# A helical minibinder against a Bacillota restriction endonuclease

The starting design was a 75-residue minibinder that laid its third helix across strands and helical residues of the target, a restriction endonuclease from Bacillota. All structures and binding outcomes here were computed, and none was measured experimentally.

Target sequence, possibly a single domain: MSGDYGIDVIARRKGLTIGIQAKRYSDKVPNKAVQEVIAGIAYYKLDQGLVITNNYFTKQAQNQAKGTNVLLWDRDMLQQKLHEMYGNIENY

Starting binder: DEELRKRVEAIVKELRAKAEELAKKYGNEEEVELYKRFLDAAEKKVLEKGPSEDSVEEFEFLVTFAFAFLLLMVQ

The two are predicted to dock like this:
Amino acid sequence: MSGDYGIDVIARRKGLTIGIQAKRYSDKVPNKAVQEVIAGIAYYKLDQGLVITNNYFTKQAQNQAKGTNVLLWDRDMLQQKLHEMYGNIENY
Amino acid sequence: DEELRKRVEAIVKELRAKAEELAKKYGNEEEVELYKRFLDAAEKKVLEKGPSEDSVEEFEFLVTFAFAFLLLMVQ
């Protein structure tokens, strides 16, 4: 039950909570997406934020995420993490 | 052990329903079907090995995170 305050999915692992925003953009993802996640993790009192996209982030978005607890996964990083996830299912 | 199995089943039921809602909203039925197959395979693996608190926690994280990816892909 997510999608409010800029957070689409809330995941939990080892006592830590991660608020995830999934953004499909035709252009680079702007700093507004980072701002939304910052606000959302504060509202839900989450430990970390994550923006994932099939595209890339603007320099302004990258700069705004610096020094925050919000991670940015662009198209290249997303592909890498998905390969890691499929490997984990094989090990179950 | 029965409680852990019920927890796994509840997670699958919830995520399957959410995935079906995405198919209705966006019409990307192929991607949704792939997620549902992944979800079923993950459920089978965790239940076959005898679920533990740790394995159920990792299962829940894995399938929840994969759902976030599904949400990205169907938009």
């Amino acid at each position: 039950m997510s999608g409010d305050y800029g957070i689409d999915v809330i995941a939990r692992r080892k006592g830590l909570t991660i608020g995830i925003q999934a953004k499909r953009y035709s252009d680079k993802v702007p700093n507004k997406a980072v701002q939304e996640v910052i606000a959302g993790i504060a509202y839900y009192k989450l430990d970390q934020g994550l923006v994932i996209t099939n595209n890339y982030f603007t320099k302004q978005a990258q700069n705004q995420a610096k020094g925050t607890n919000v991670l940015l996964w662009d198209r290249d990083m997303l592909q890498q993490k998905l390969h890691e996830m499929y490997g984990n299912i094989e090990n179950y | 052990d029965e409680e852990l199995r019920k927890r796994v089943e509840a997670i699958v039921k919830e995520l399957r329903a959410k995935a079906e809602e995405l198919a209705k909203k966006y019409g990307n039925e192929e991607e949704v079907e792939l997620y549902k197959r992944f979800l079923d395979a993950a459920e089978k693996k965790v239940l076959e090995k005898g679920p533990s608190e740790d394995s159920v926690e990792e299962f829940e994280f894995l399938v929840t995170f994969a759902f976030a990816f599904l949400l990205l892909m169907v938009q």

Along helix 3, binder Phe61, Thr64 and Ala68 covered the target's strands around Val9, Ala11 and Ile20, while binder Phe65 and Phe69 reached toward target Trp73, Leu78 and Leu82. Binder Glu58 formed a salt bridge with target Arg13. From helix 2, binder Phe38 rested against target Tyr86 and Ile89.

## Helix 3 and the flanking helix 2

Trial 1, Glu14Gln/Leu62Val/Leu72Gly, underperformed the starting design by a wide margin in silico. Binder Leu62 had touched target Met85 and Ile89, and binder Leu72 had sat among target Ala22, Arg24 and Ile52. The variant could not be placed reliably. Glycine may have loosened the helix end, though its effect was not isolated.

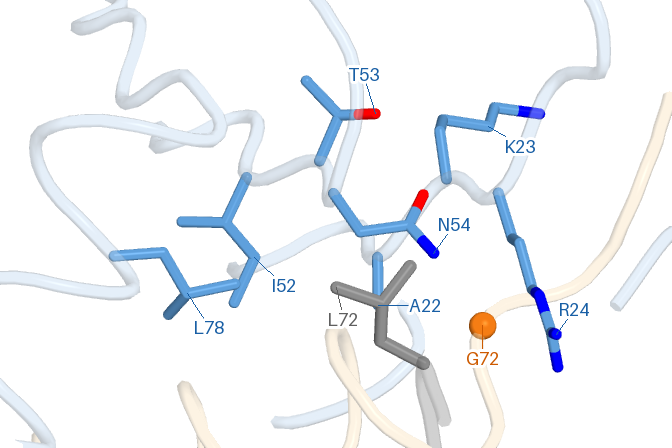
Leu72Gly near target Ala22, Arg24 and Ile52, with the old side chain in gray, the new residue in orange and the target's residues in blue. Only one of the repeated predictions is pictured each time, with dashes for its possible hydrogen bonds; only those that persist from model to model count as bonds in the text.

Trial 2, Leu34Arg, was predicted to strengthen binding and became the incumbent, the design on which further edits were made. The leucine on helix 2 had no consistent partner. Arginine lay against target Glu90 and Tyr92 and hydrogen-bonded to their backbone, although binder Glu57 lost its bond to the backbone of target Lys14. A long hydrogen-bond donor probably suited the carbonyls of the target's tail.

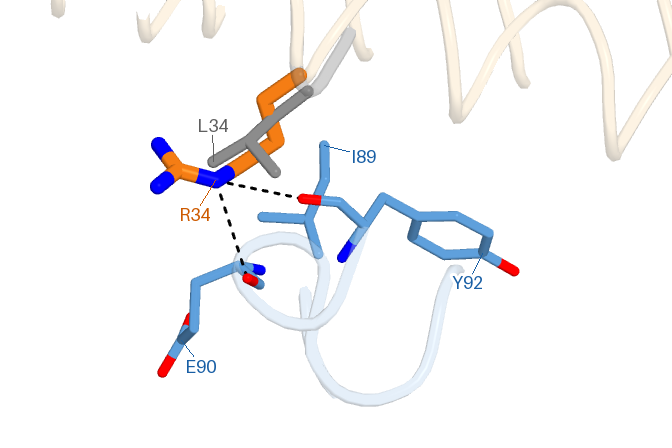
Leu34Arg beside target Ile89, Glu90 and Tyr92.

For trial 3, Phe38Trp/Phe65Tyr, the predicted effect was negative. Binder residue 38 kept target Tyr86 and Ile89 but lost Tyr92. Binder residue 65 stayed on target Ile20, Leu50 and Trp73 but left Leu82 and Tyr86. The larger rings may have fitted less well, and a hydroxyl can be costly to bury in such nonpolar surroundings.

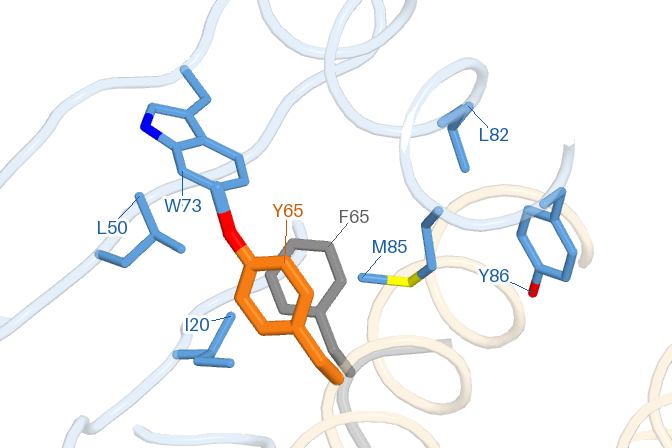
Phe65Tyr among target Ile20, Leu50, Trp73 and Met85.

In trial 4, Leu72Asp/Met73Trp/Gln75Trp, predicted affinity was far lower. Binder Met73 had hydrogen-bonded through its backbone to target Arg24, and binder Gln75 had bonded to the backbone of target Ala22. No dependable arrangement emerged for the variant. A charge near target Ile52, the bulky tryptophans, or both could have been responsible.

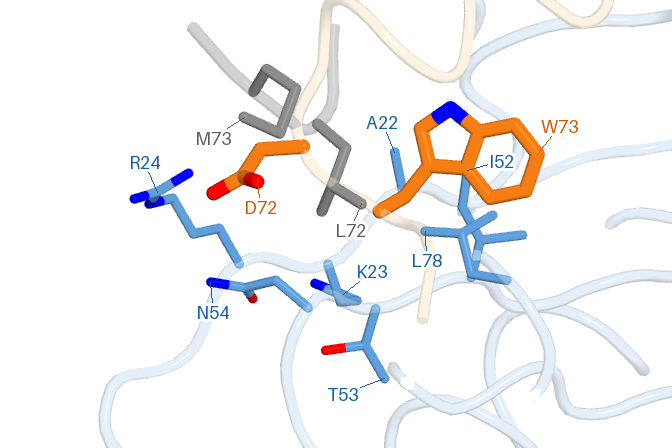
Leu72Asp and Met73Trp, laid onto the earlier design's pose, near target Arg24, Ile52 and Leu78.

Trial 5, Thr64Val/Leu72Val/Met73Leu, outperformed the incumbent in silico, and all three edits were carried forward. Binder Val64 met target Ala11 as threonine had, but without a hydroxyl. Binder Val72 withdrew from target Lys23 and Arg24 and picked up Leu78, while binder Leu73 kept the backbone bond and added target Leu82. Together these suggested a better match to the nonpolar surface.

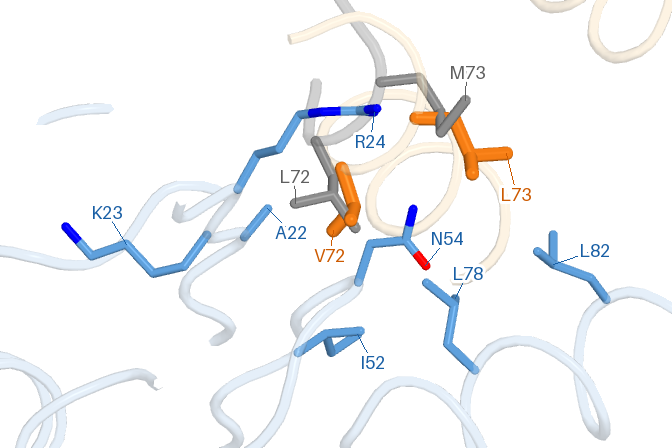
Leu72Val and Met73Leu with target Arg24, Ile52, Leu78 and Leu82.

## Around target Met85

Trial 6, Ala66Glu, was predicted to weaken binding sharply. Alanine had touched target Met85, and glutamate kept that contact while adding a hydrogen bond to target Tyr86. Binder Phe38, meanwhile, lost target Met85. Crowding or partial burial of the charge probably cost more than the new bond returned.

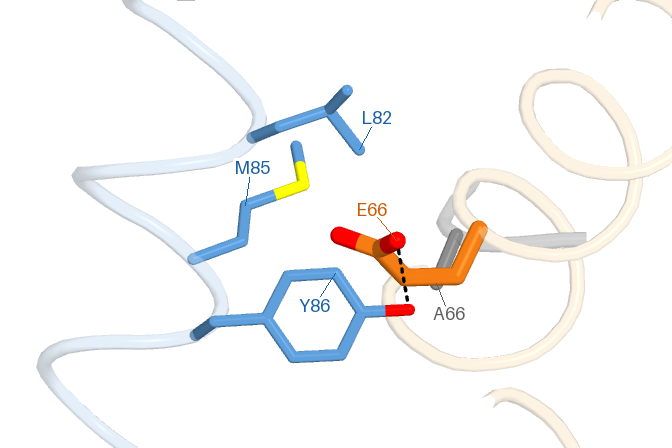
Ala66Glu against target Leu82, Met85 and Tyr86.

The trial 7 variant, Phe38Met/Leu62Gln/Ala68Thr, was predicted to bind much more weakly. Target Met85 lost its contact with binder residue 38 and was only grazed by binder Gln62. Binder Thr68 kept alanine's partners, target Val9 and Ile20, but brought them a polar, branched side chain. Either change in the nonpolar packing could have mattered.

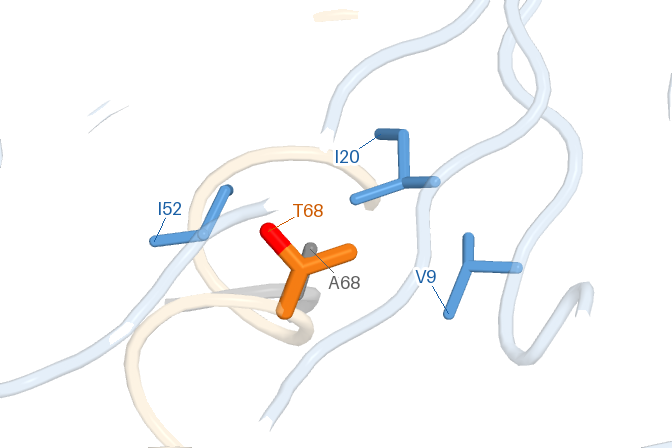
Ala68Thr facing target Val9, Ile20 and Ile52.

With Leu62Arg/Phe69Met in trial 8, predicted affinity was higher, and this variant became the incumbent. Binder Arg62 still leaned on target Met85, presumably through its aliphatic stem. Binder Met69 retained target Leu78, Lys81, Leu82 and Met85 while giving up Ile52 and Trp73. Flexible methionine may have settled more easily against the target helix, but the contacts did not clearly explain the gain.

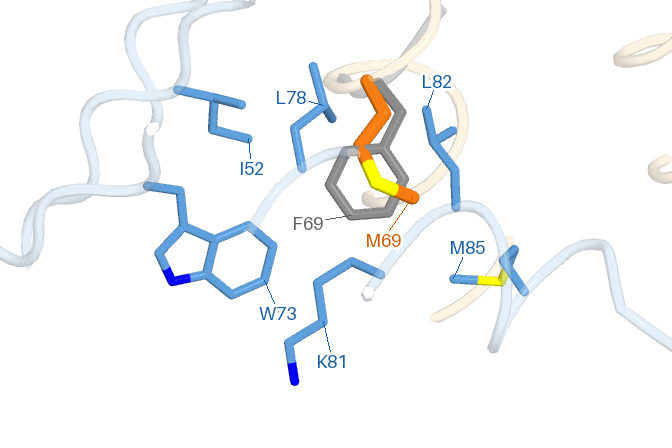
Phe69Met among target Trp73, Leu78, Lys81, Leu82 and Met85.

## The ends and middle of helix 3

Trial 9, Glu57Ile/Leu71Trp, had a strongly negative predicted effect. Binder Ile57 reached target Arg13, where glutamate had only skimmed nearby residues, and binder Trp71 kept leucine's contact with target Ala22. New polar contacts appeared elsewhere, but binder Val64 and Ala68 lost target Ala11 and Ile20, respectively. Gains at the edges seemed to come at the expense of the central fit.

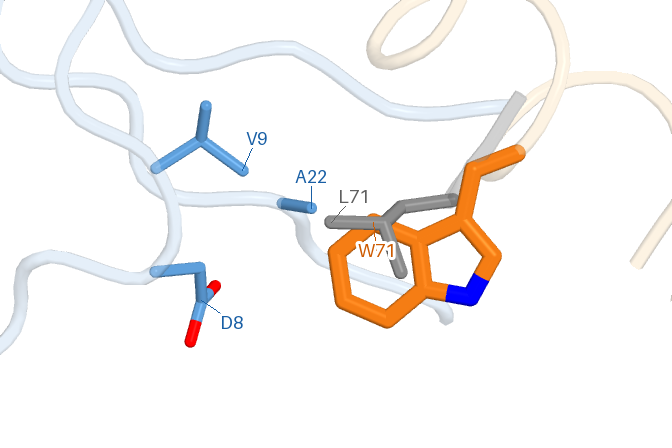
Leu71Trp beside target Asp8, Val9 and Ala22.

Glu14Tyr/Ala66Val, in trial 10, greatly underperformed in silico. Binder residue 14 remained marginal at target Met1. Binder Val66 added target Tyr86, and binder Phe38 again lost target Met85. The resemblance to Ala66Glu suggested that position 66 had little room even for an uncharged replacement.

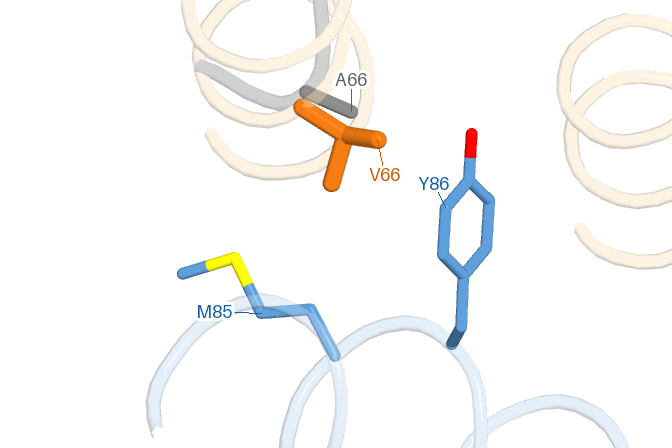
Ala66Val next to target Met85 and Tyr86.

Trial 11, Leu73Phe/Gln75Ser, gave much lower predicted affinity. Binder Leu73 had contacted target Leu82, and binder Gln75 had bonded to the backbone of target Ala22. The variant's placement was uncertain, so an oversized ring or a serine too short for that bond remained only possibilities.

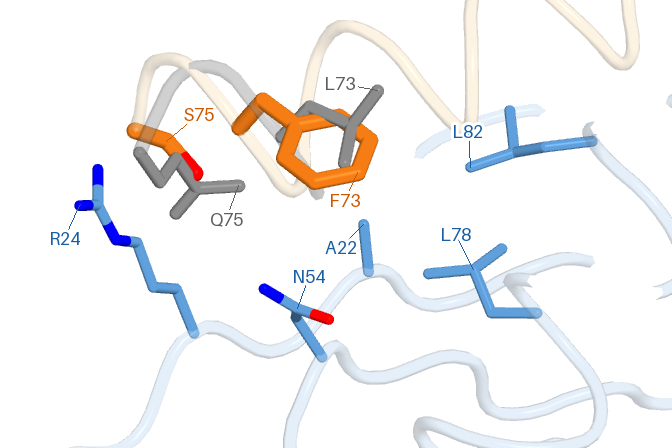
Leu73Phe and Gln75Ser near target Ala22, Arg24 and Leu82.

## Around target Ala11 and Arg13

In trial 12, Phe61Asp/Leu73Ala was predicted to weaken binding severely. Binder Phe61 had covered target Ala11 and Arg13, and the variant found no trustworthy position on the target. Removing nonpolar surface at both ends of helix 3 was a plausible cause, despite the chance of aspartate pairing with the arginine.

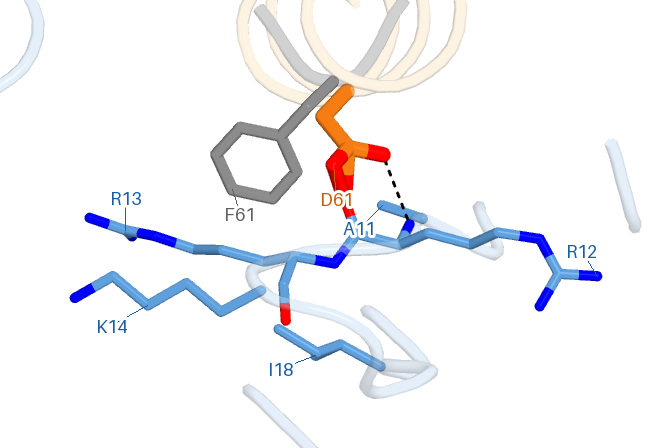
Phe61Asp by target Ala11, Arg13 and Ile18.

Trial 13, Glu58Pro/Phe61Ile, underperformed in silico. Proline removed the salt bridge to target Arg13 and may have disturbed the helix. Binder Ile61 still touched target Arg13 but no longer reached Ala11, which binder Phe65 now contacted.

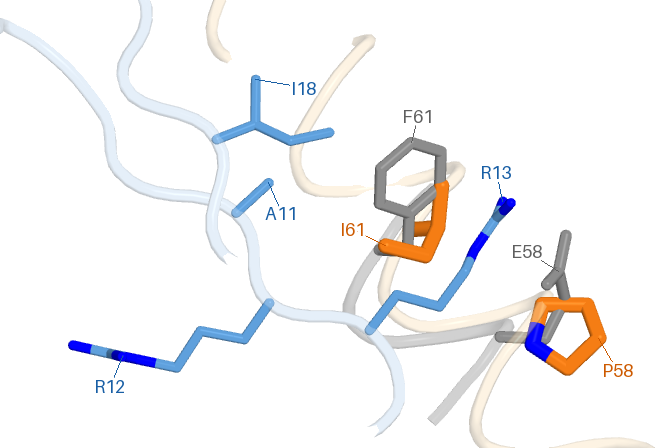
Phe61Ile and Glu58Pro opposite target Ala11 and Arg13.

For Phe61Leu/Leu71Met in trial 14, predicted affinity was lower. Binder Leu61 also kept target Arg13 and lost Ala11, while binder residue 71 moved from target Ala22 to Asp8. Although position 61 was never edited alone, the pattern suggested that a flat ring spanned this strand better than a branched chain.

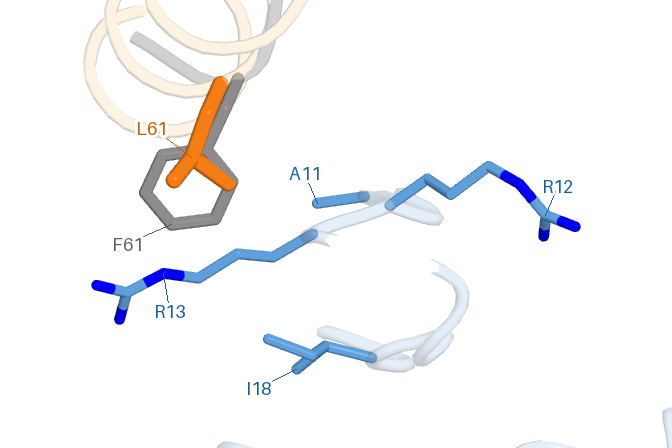
Phe61Leu over target Ala11, Arg13 and Ile18.

## Where the target's strands meet its helix

The predicted effect of trial 15, Glu57Gln/Phe65Trp/Val72Met, was strongly negative. Binder Phe65 had nestled against target Ile20, Leu50 and Trp73, and binder Val72 against target Ala22, Ile52 and Leu78. The modelled complex became unreliable, perhaps because the larger side chains held the helix off this surface.

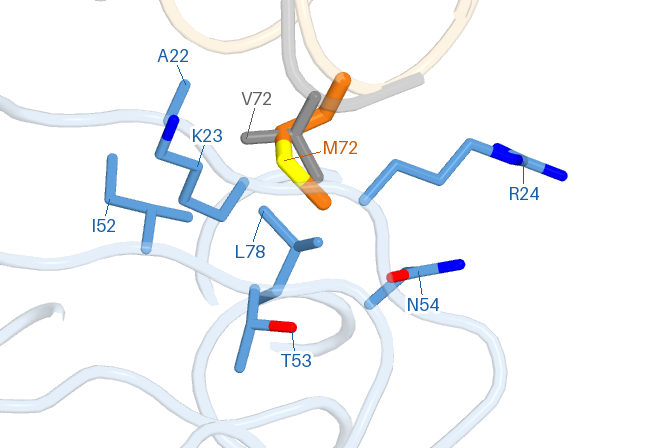
Val72Met near target Ala22, Ile52, Asn54 and Leu78.

Trial 16, Met69Ile, was predicted to bind more weakly. Isoleucine preserved the contacts with target Leu78, Leu82 and Met85 but lost Lys81. Methionine's longer, unbranched chain probably followed the target helix better.

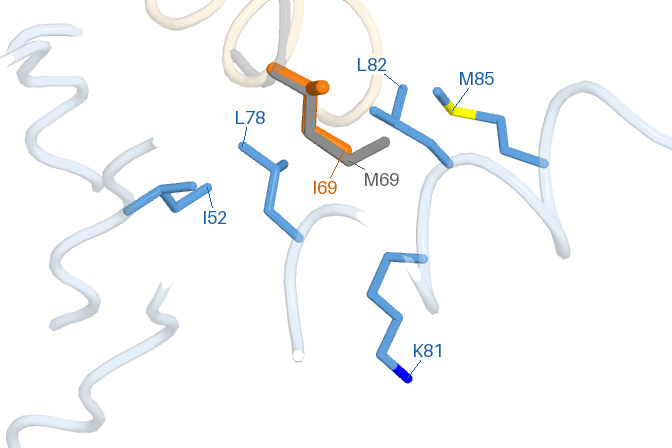
Met69Ile against target Leu78, Lys81, Leu82 and Met85.

Trial 17, Arg34Asn/Arg62Glu/Val64Ala, underperformed heavily in silico. The three binder positions had rested on target Tyr86, Met85 and Ala11, respectively, and each shorter replacement only brushed its partner. Lost reach was a likely cause, although the shift toward negative charge could also have contributed.

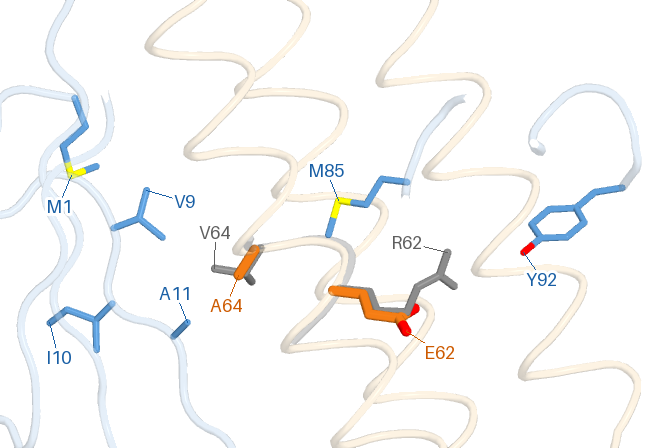
Val64Ala and Arg62Glu with target Val9, Ala11 and Met85.

In trial 18, Phe65Met/Val72Ala was predicted to bind more tightly and replaced the incumbent. Binder Met65 kept target Ile20 and Trp73 but released Leu50, and binder Ala72 retained only target Ile52. Binder Met69 gained target Trp73. Slimmer side chains may have let the helix seat more comfortably, with alanine supporting the helix better than glycine would.

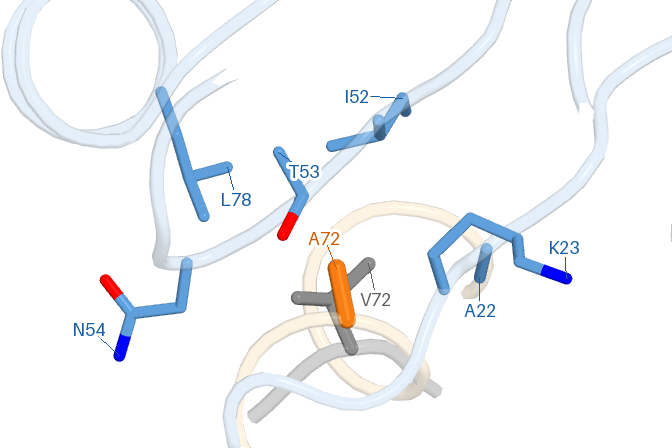
Val72Ala beside target Ala22, Ile52 and Leu78.

## The whole interface

The trial 18 design was the best overall, with far higher predicted affinity than the start and a confidently modelled interface. It carried Leu34Arg/Leu62Arg/Thr64Val/Phe65Met/Phe69Met/Leu72Ala/Met73Leu. By then binder Arg34 rested on target Tyr86, and binder Arg37 made the hydrogen bond to the backbone of target Tyr92.

Final binder: DEELRKRVEAIVKELRAKAEELAKKYGNEEEVERYKRFLDAAEKKVLEKGPSEDSVEEFEFRVVMAFAMLLALVQ

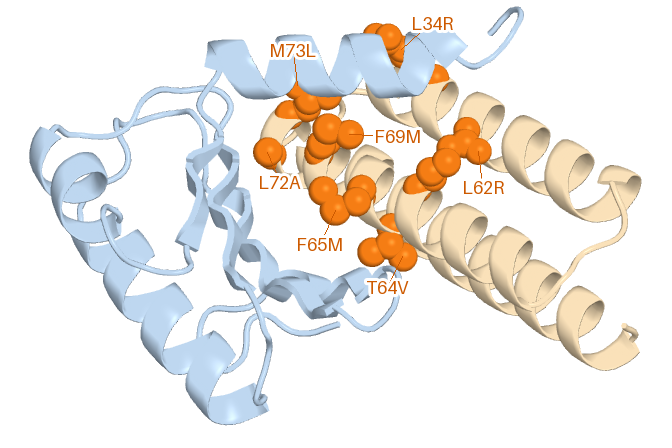
The whole final complex, with the target in pale blue, the binder in pale orange and side chains that differ from the start as orange spheres.

The predictions favored a nonpolar face on helix 3 with closely matched side-chain sizes. On the binder, that meant phenylalanine at 61 and valine at 64 over target Ala11, flexible methionines at 65 and 69 around target Trp73, alanines at 66, 68 and 72, and leucine at 73 against the target helix. Around that face, the favored design kept binder Phe38 and Leu71, long arginines at 34 and 62, the Glu58 salt bridge and the Gln75 hydrogen bond.

The predictions disfavored larger residues at binder position 66, bigger rings at 65, aromatics at 71 and 73, isoleucine at 69, and glycine, aspartate or methionine at 72. Most of these preferences came from combined edits, and only positions 34, 66 and 69 were tested alone. Overall, the predictions appeared to favor a well-seated helix over added bulk or extra contacts.